Biochemist: The target is ketohydroxyglutarate aldolase from Amycolatopsis, possibly just one domain of it, and the binder is a 118-residue nanobody.

Target sequence: MAEQRKVIVSIADERLAEIPAVVRALEQAGLTVDSVLEPIGAVTGSIGQAGVAALQDVPGVRDVELQRDAGTR

Starting binder: EVQLVESGGGLVQPGGSLRLSCAASGFTFSEYAMSWVRQAPGKGLEWIGRIDRDGSTEYNPSLQSLVTISRDNSKNTLYLQMNSLRAEDTATYYCARLRYDYGSADYWGQGTTVTVSS

Here is the predicted structure of the unmutated complex.
Amino acid sequence: MAEQRKVIVSIADERLAEIPAVVRALEQAGLTVDSVLEPIGAVTGSIGQAGVAALQDVPGVRDVELQRDAGTR
Amino acid sequence: EVQLVESGGGLVQPGGSLRLSCAASGFTFSEYAMSWVRQAPGKGLEWIGRIDRDGSTEYNPSLQSLVTISRDNSKNTLYLQMNSLRAEDTATYYCARLRYDYGSADYWGQGTTVTVSS
């Protein structure tokens, strides 16, 4: 089993009215969605490490960053 | 560099009140909308509300009666006032910068932890 990574996906400004469609595309790219924070254009979830880079290429994604675990640092 | 530093968390009794602060630096604070988000232990992130550049606010309907967001642009500080706290409000609270009014979040703070327990 590949290592799972928690990520935060920022939605592109021009797609903020279409977040459900972007979420669907993220799921098809392998993201297991945890939370959709529609008011701030953010989607959180997990994906295997090998799939993290591919999320950046999903239409409607502005950026993908790793979510830190609680208590890290 | 952009920095957001939350503070004011701690232990509070049920029914109590607490005000959290988010100190902003590295950008022109008054030009950005801001938001608060929280994460209870073992749960996903929950949006609390946002405040636009002109001070207009919007809240998660489930939290609307418990919280007030404000900002002081002269101090580069975002605030979250919480009242009538209950155990389910135990969480790590984060502030986030929004690209513009109704924009997506682009920077997040480290979080401050609130524990509601007798």

Where do they meet?

Structural biologist: At a patch of target strands and loops, with hydrophobic Leu37, Pro39 and Ile40 and charged Asp13 and Arg62. The binder reaches it through its CDR2 and CDR3 loops and its framework. Numbering is sequential along each chain, without an antibody scheme. All structures and outcomes here come from computation rather than experiment.

Biochemist: Binder Arg99, in CDR3, forms a salt bridge with target Asp13 but rests against the like-charged Arg62. Is Arg99→Tyr likely to make the binder stickier?

Structural biologist: No, it is predicted to be less sticky. No reliable pose emerges, though losing the salt bridge is a plausible cause.

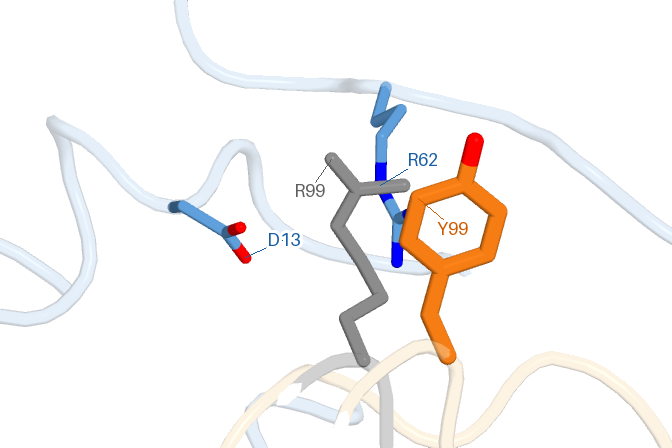
Arg99→Tyr beside target Asp13 and Arg62, with the old side chain gray, the new one orange and target residues blue. Only one of the repeated predictions is pictured each time, with dashes for its possible hydrogen bonds; the discussion ignores those that don't recur across predictions.

Biochemist: Binder Ser104, in CDR3, hydrogen-bonds to the backbone of target Ile11 and lies against Gly41. Should I prioritize Ser104→Lys?

Structural biologist: No, predicted binding falls sharply. The binder's placement is uncertain, but lysine may be too long to sit so near the target's backbone.

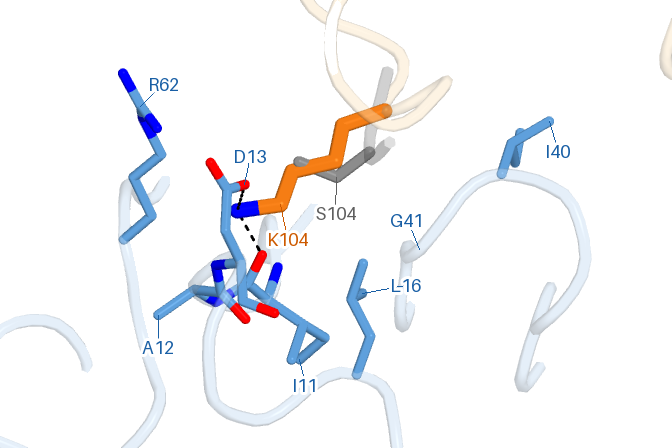
Ser104→Lys with target Ile11, Asp13 and Gly41.

Biochemist: In CDR3, Leu98 contacts target Ile40, while Arg99 pairs with target Asp13. Is Leu98→Lys with Arg99→Leu better, worse or a tie?

Structural biologist: Far worse in the prediction, with no dependable pose. It probably sacrifices both a hydrophobic contact and a salt bridge, but their costs cannot be separated.

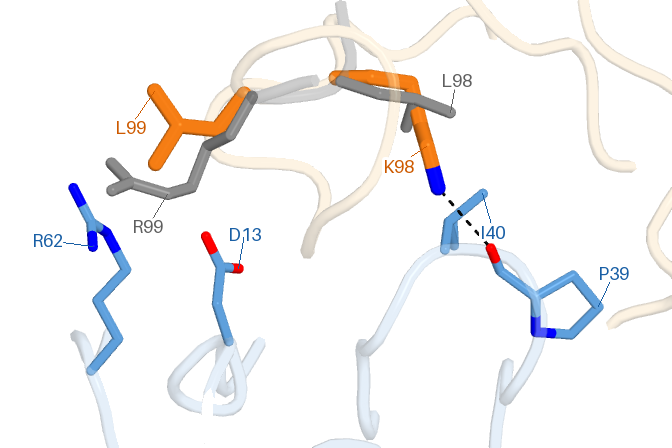
Leu98→Lys and Arg99→Leu with target Asp13, Pro39, Ile40 and Arg62.

Biochemist: Asp52, in CDR2, has no consistent contact with the target. Would Asp52→Thr make the binder stickier?

Structural biologist: Yes, it is predicted to be stickier, and this variant becomes the parent. Thr52 has no lasting contact either. Elsewhere, binder Val37 and Trp47 now meet target Leu37 and Ile40 respectively, and binder Ser104 hydrogen-bonds to target Asp13. The benefit may be indirect.

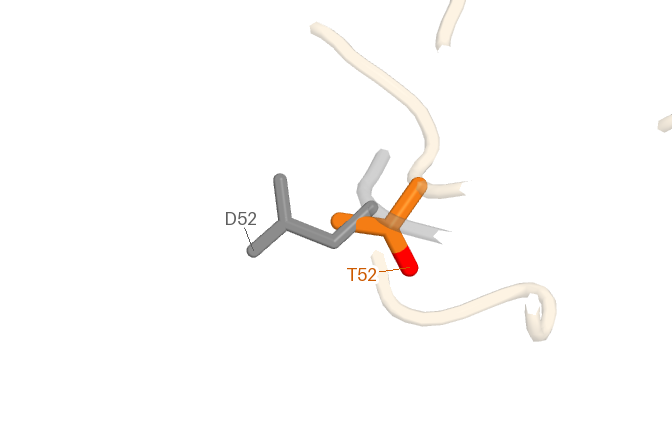
Asp52→Thr, with no target residue near enough to draw.

Biochemist: Binder Arg99 touches target Asp13 and Arg62, and CDR3's Tyr102 grazes target Leu16. Does Arg99→Glu with Tyr102→Gly deserve priority?

Structural biologist: No, computed binding falls. Glu99 forms a salt bridge with Arg62 but puts negative charge beside Asp13, and binder Ala105 loses a backbone hydrogen bond to Arg62. Switching charge partners may be a poor trade, although Gly102 could contribute.

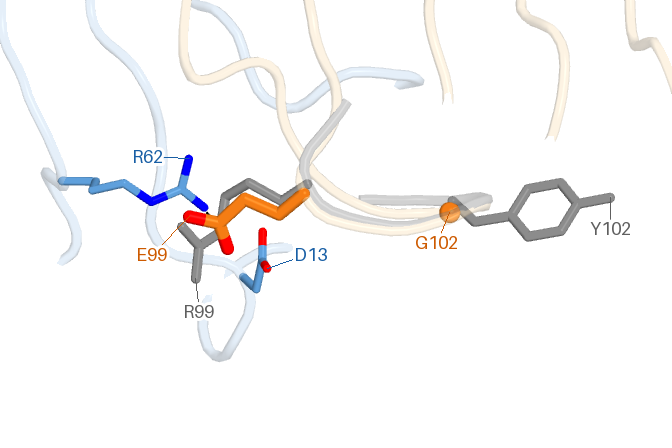
Arg99→Glu and Tyr102→Gly with target Asp13 and Arg62.

Biochemist: Neither Arg53 nor Glu58, in CDR2, keeps in contact with the target. How would you tag Arg53→Thr with Glu58→Asp?

Structural biologist: Better, as modelled, so both join Thr52 in the parent. Neither new residue steadily engages the target, and hydrogen bonds from binder Ser104 to target Asp13 and binder Ala105 to target Ser10 disappear. The contacts don't explain this gain.

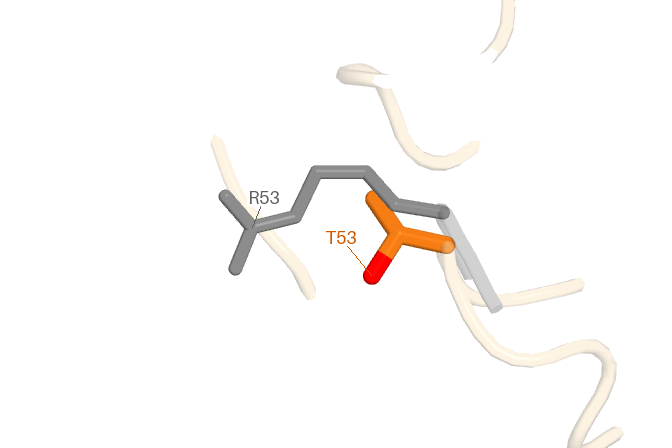
Arg53→Thr, with no target residue within drawing range.

Biochemist: Gly103, in CDR3, brushes target Leu16, Pro39 and Ile40. Is Gly103→Ser likely to be stickier?

Structural biologist: No, the prediction is less sticky. Ser103 adds a faint contact with target Asp13, and binder Ser104 and Ala105 gain hydrogen bonds to target Asp13 and Ser10 respectively. That doesn't account for a loss; perhaps the loop needs glycine's small size or backbone freedom.

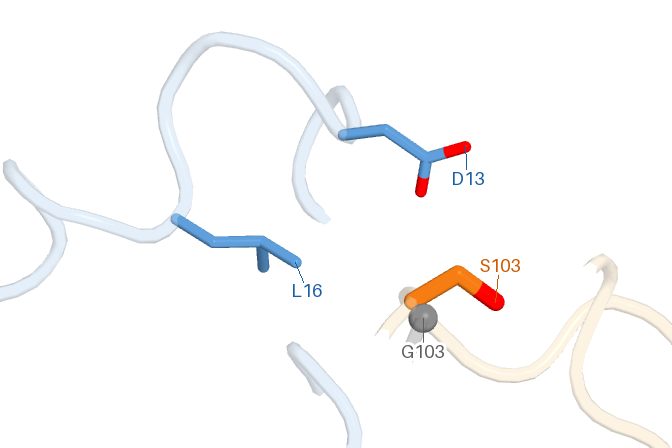
Gly103→Ser with target Asp13 and Leu16.

Biochemist: The binder's Ser35, in CDR1, only just reaches target Ile40. Should Ser35→Ile be high on my list?

Structural biologist: No, expected binding drops steeply. There is no trustworthy pose, but a branched side chain might crowd the binder residues around Ile40.

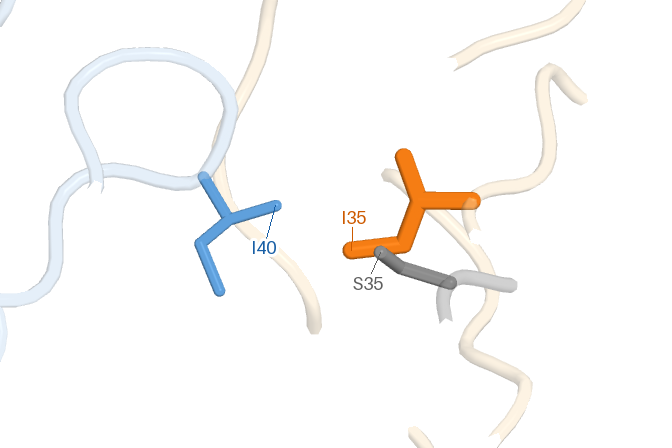
Binder Ser35→Ile with target Ile40.

Biochemist: Arg50, in CDR2, hydrogen-bonds to the backbone of target Pro39. Better, worse or a tie for Arg50→Tyr?

Structural biologist: Much worse, by the prediction. Tyr50 rests against Pro39 without the hydrogen bond, suggesting that ring packing cannot replace arginine's bond to the carbonyl.

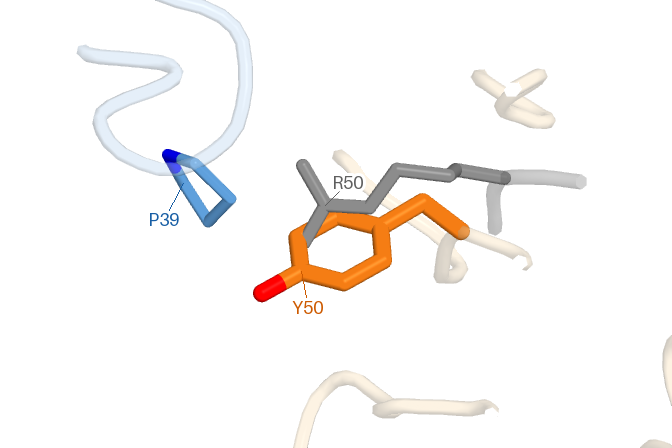
Arg50→Tyr with target Pro39.

Biochemist: Back to binder Arg99, paired with target Asp13 and close to Arg62. Would Arg99→Asn add stickiness?

Structural biologist: No, predicted stickiness falls. Asn99 hydrogen-bonds to Asp13 and no longer contacts Arg62. A neutral bond seems worth less than the salt bridge, even with the repulsion removed.

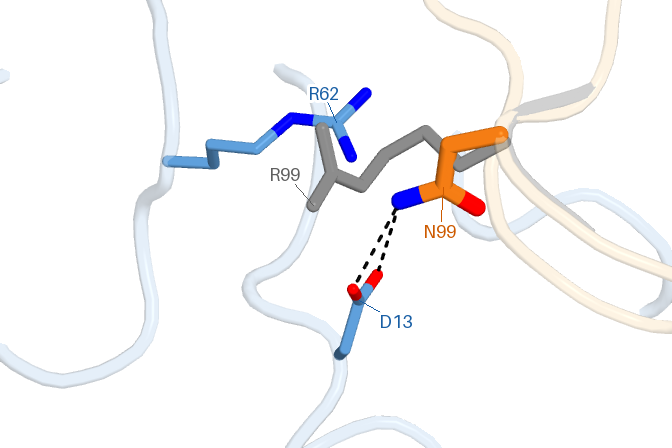
Arg99→Asn with target Asp13 and Arg62.

Biochemist: Binder Tyr102 skims target Leu16, while binder Ser104 contacts target Ile11 and Gly41. Should I prioritize Tyr102→Gly with Ser104→Arg?

Structural biologist: No, modelled binding falls a long way, and the pose is unresolved. Bulk at 104 is a likely culprit, as with lysine, but this pair doesn't isolate it.

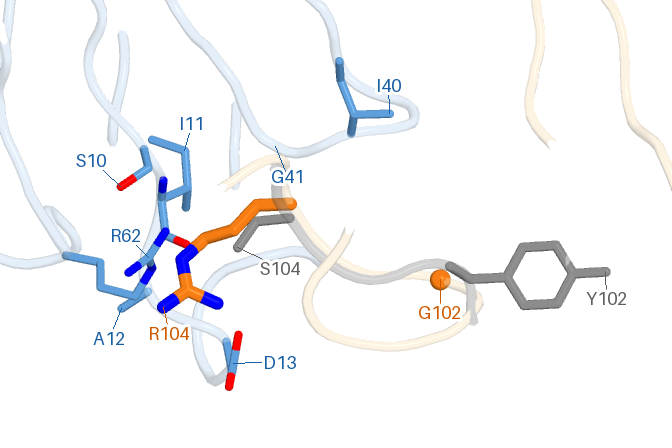
Tyr102→Gly and Ser104→Arg laid onto the parent's pose, with target Ile11, Asp13 and Gly41.

Biochemist: What tag goes on Arg99→Gly with Gly103→Arg? The old arginine pairs with target Asp13, and the old glycine lightly touches target Leu16, Pro39 and Ile40.

Structural biologist: Far worse, as computed, with no convincing placement. Removing the salt bridge and enlarging residue 103 could both hurt.

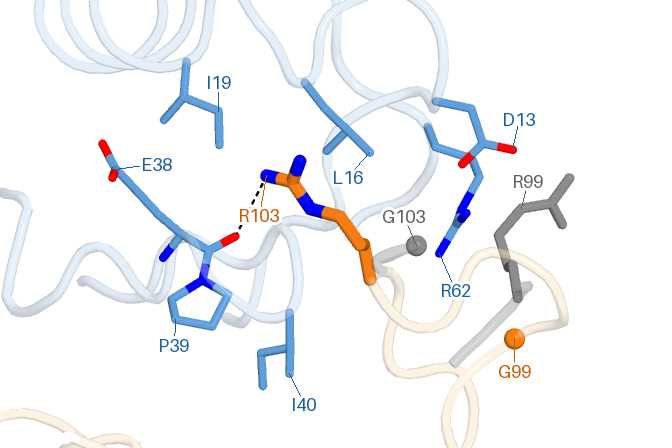
Arg99→Gly and Gly103→Arg with target Asp13, Leu16, Pro39, Ile40 and Arg62.

Biochemist: And Gly103→Arg alone, starting from those same light contacts? Is that stickier than the parent?

Structural biologist: No, it is predicted to be far less sticky. Arg103 leans on target Leu16 and makes a backbone-to-backbone hydrogen bond with Gly41. However, binder Tyr100 and Ser104 lose their packing against target Asp13 and Gly41 respectively, and binder Asp101 comes near the like-charged Asp13. The loop seems to rearrange at a cost.

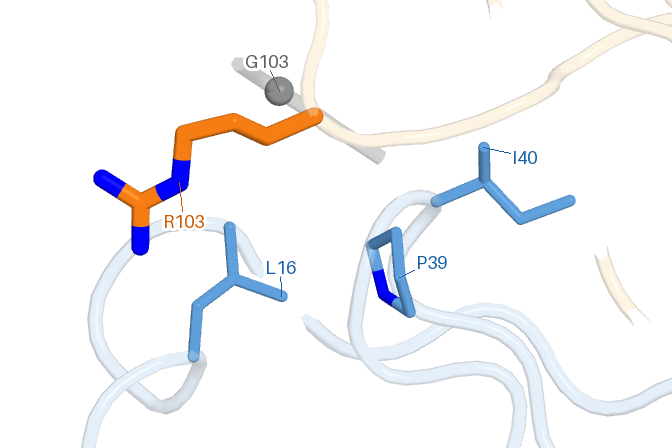
Gly103→Arg with target Leu16, Pro39 and Ile40.

Biochemist: Tyr100, in the parent's CDR3, sits against target Asp13. Is Tyr100→Leu one to prioritize?

Structural biologist: Yes, predicted binding rises, and it joins the parent. Leu100 keeps that contact, binder Trp47 reaches target Leu37, and binder Ser104 exchanges packing against target Gly41 for backbone and side-chain hydrogen bonds to Asp13. The smaller leucine may let the loop settle better.

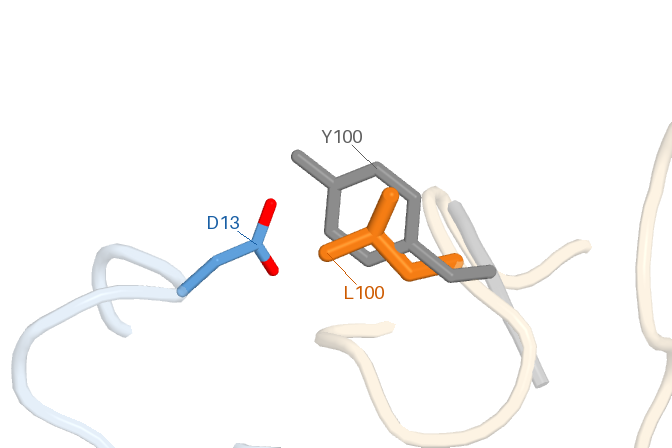
Tyr100→Leu with target Asp13.

Biochemist: Binder Ser104 now bonds to target Asp13 and the Ile11 backbone. Is Ser104→Tyr better, worse or a tie?

Structural biologist: Much worse, as modelled. Tyr104 lies against target Ser10, Asp13 and Arg62 and hydrogen-bonds to Arg62, but serine's bonds are gone. Binder Trp47 and Arg99 also lose packing against target Leu37 and Asp13 respectively. Again, bulk appears to displace a close polar fit.

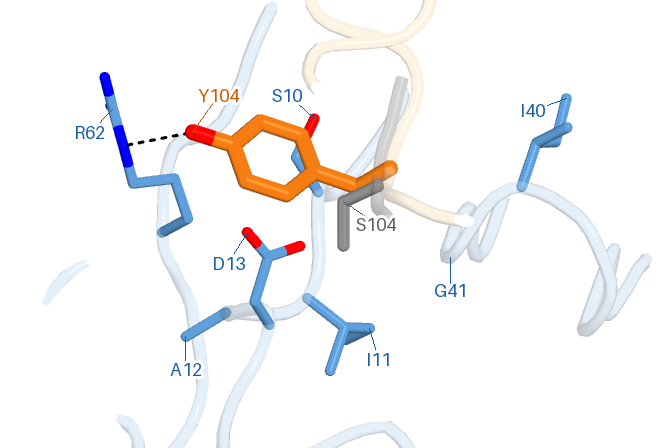
Ser104→Tyr with target Ser10, Ile11, Asp13 and Arg62.

Biochemist: Binder Gly103 now grazes target Asp13, Leu16, Pro39 and Ile40. Is Gly103→Glu likely to make the binder stickier?

Structural biologist: No, it is expected to be far less sticky. Glu103 presses negative charge against Asp13. Binder Ser104 gains contacts with target Gly41 and Arg62, but binder Trp47 and Leu100 lose theirs with target Leu37 and Asp13 respectively. Repulsion may contribute, but since serine and arginine also lose, giving up glycine is the likelier common cause.

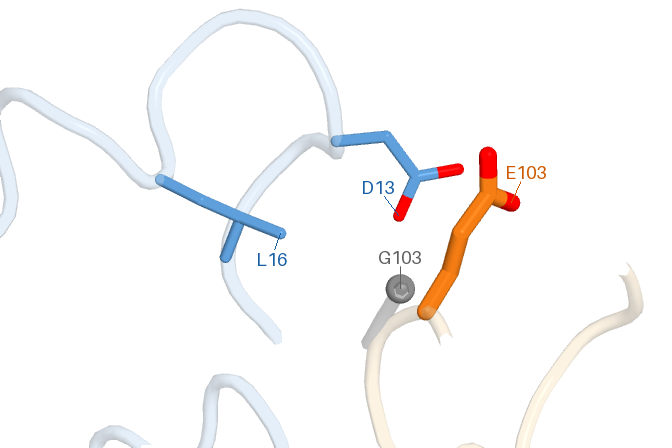
Gly103→Glu with target Asp13 and Leu16.

Biochemist: Which design is best overall?

Structural biologist: The one carrying Asp52→Thr, Arg53→Thr, Glu58→Asp and Tyr100→Leu. It is predicted to bind far better than the start, and its interface is modelled with confidence.

Its sequence: EVQLVESGGGLVQPGGSLRLSCAASGFTFSEYAMSWVRQAPGKGLEWIGRITTDGSTDYNPSLQSLVTISRDNSKNTLYLQMNSLRAEDTATYYCARLRLDYGSADYWGQGTTVTVSS

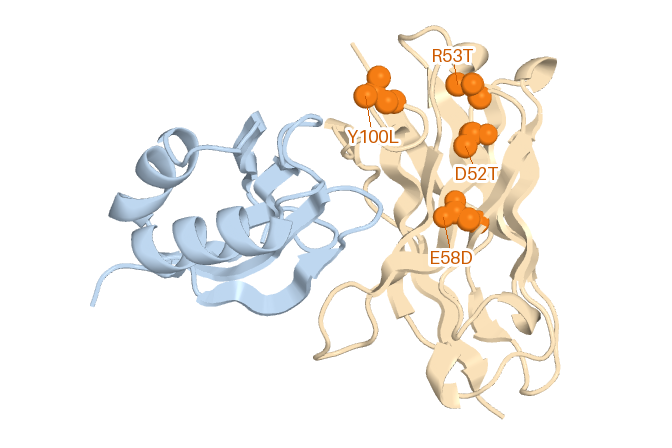
The whole final complex, with the target pale blue, the binder pale orange and side chains that differ from the start as orange spheres.

Biochemist: So what does this target want from a binder?

Structural biologist: The predictions favor hydrophobic cover for target Leu37, Pro39 and Ile40, supplied by binder Val37, Leu45, Trp47, Leu98, Ala105 and Trp108. Binder Leu45 adds a backbone hydrogen bond to target Ser35, as binder Ala105 does to target Ser10 and Ile40. That picture rests on modelled contacts, since none of those binder residues is mutated alone.

For the binder's polar contacts, they favor arginine at 50 for the target's Pro39 backbone, arginine at 99 for target Asp13, and a small serine at 104 for Asp13 and the Ile11 backbone. Glycine is preferred at 103, and leucine over tyrosine at 100. In CDR2, Thr52 and the Thr53 and Asp58 pair help without steady contacts.

They argue against bulky residues at binder 104, isoleucine at binder 35, and replacing Gly103, Arg50 or Arg99, even when the replacement makes new contacts of its own.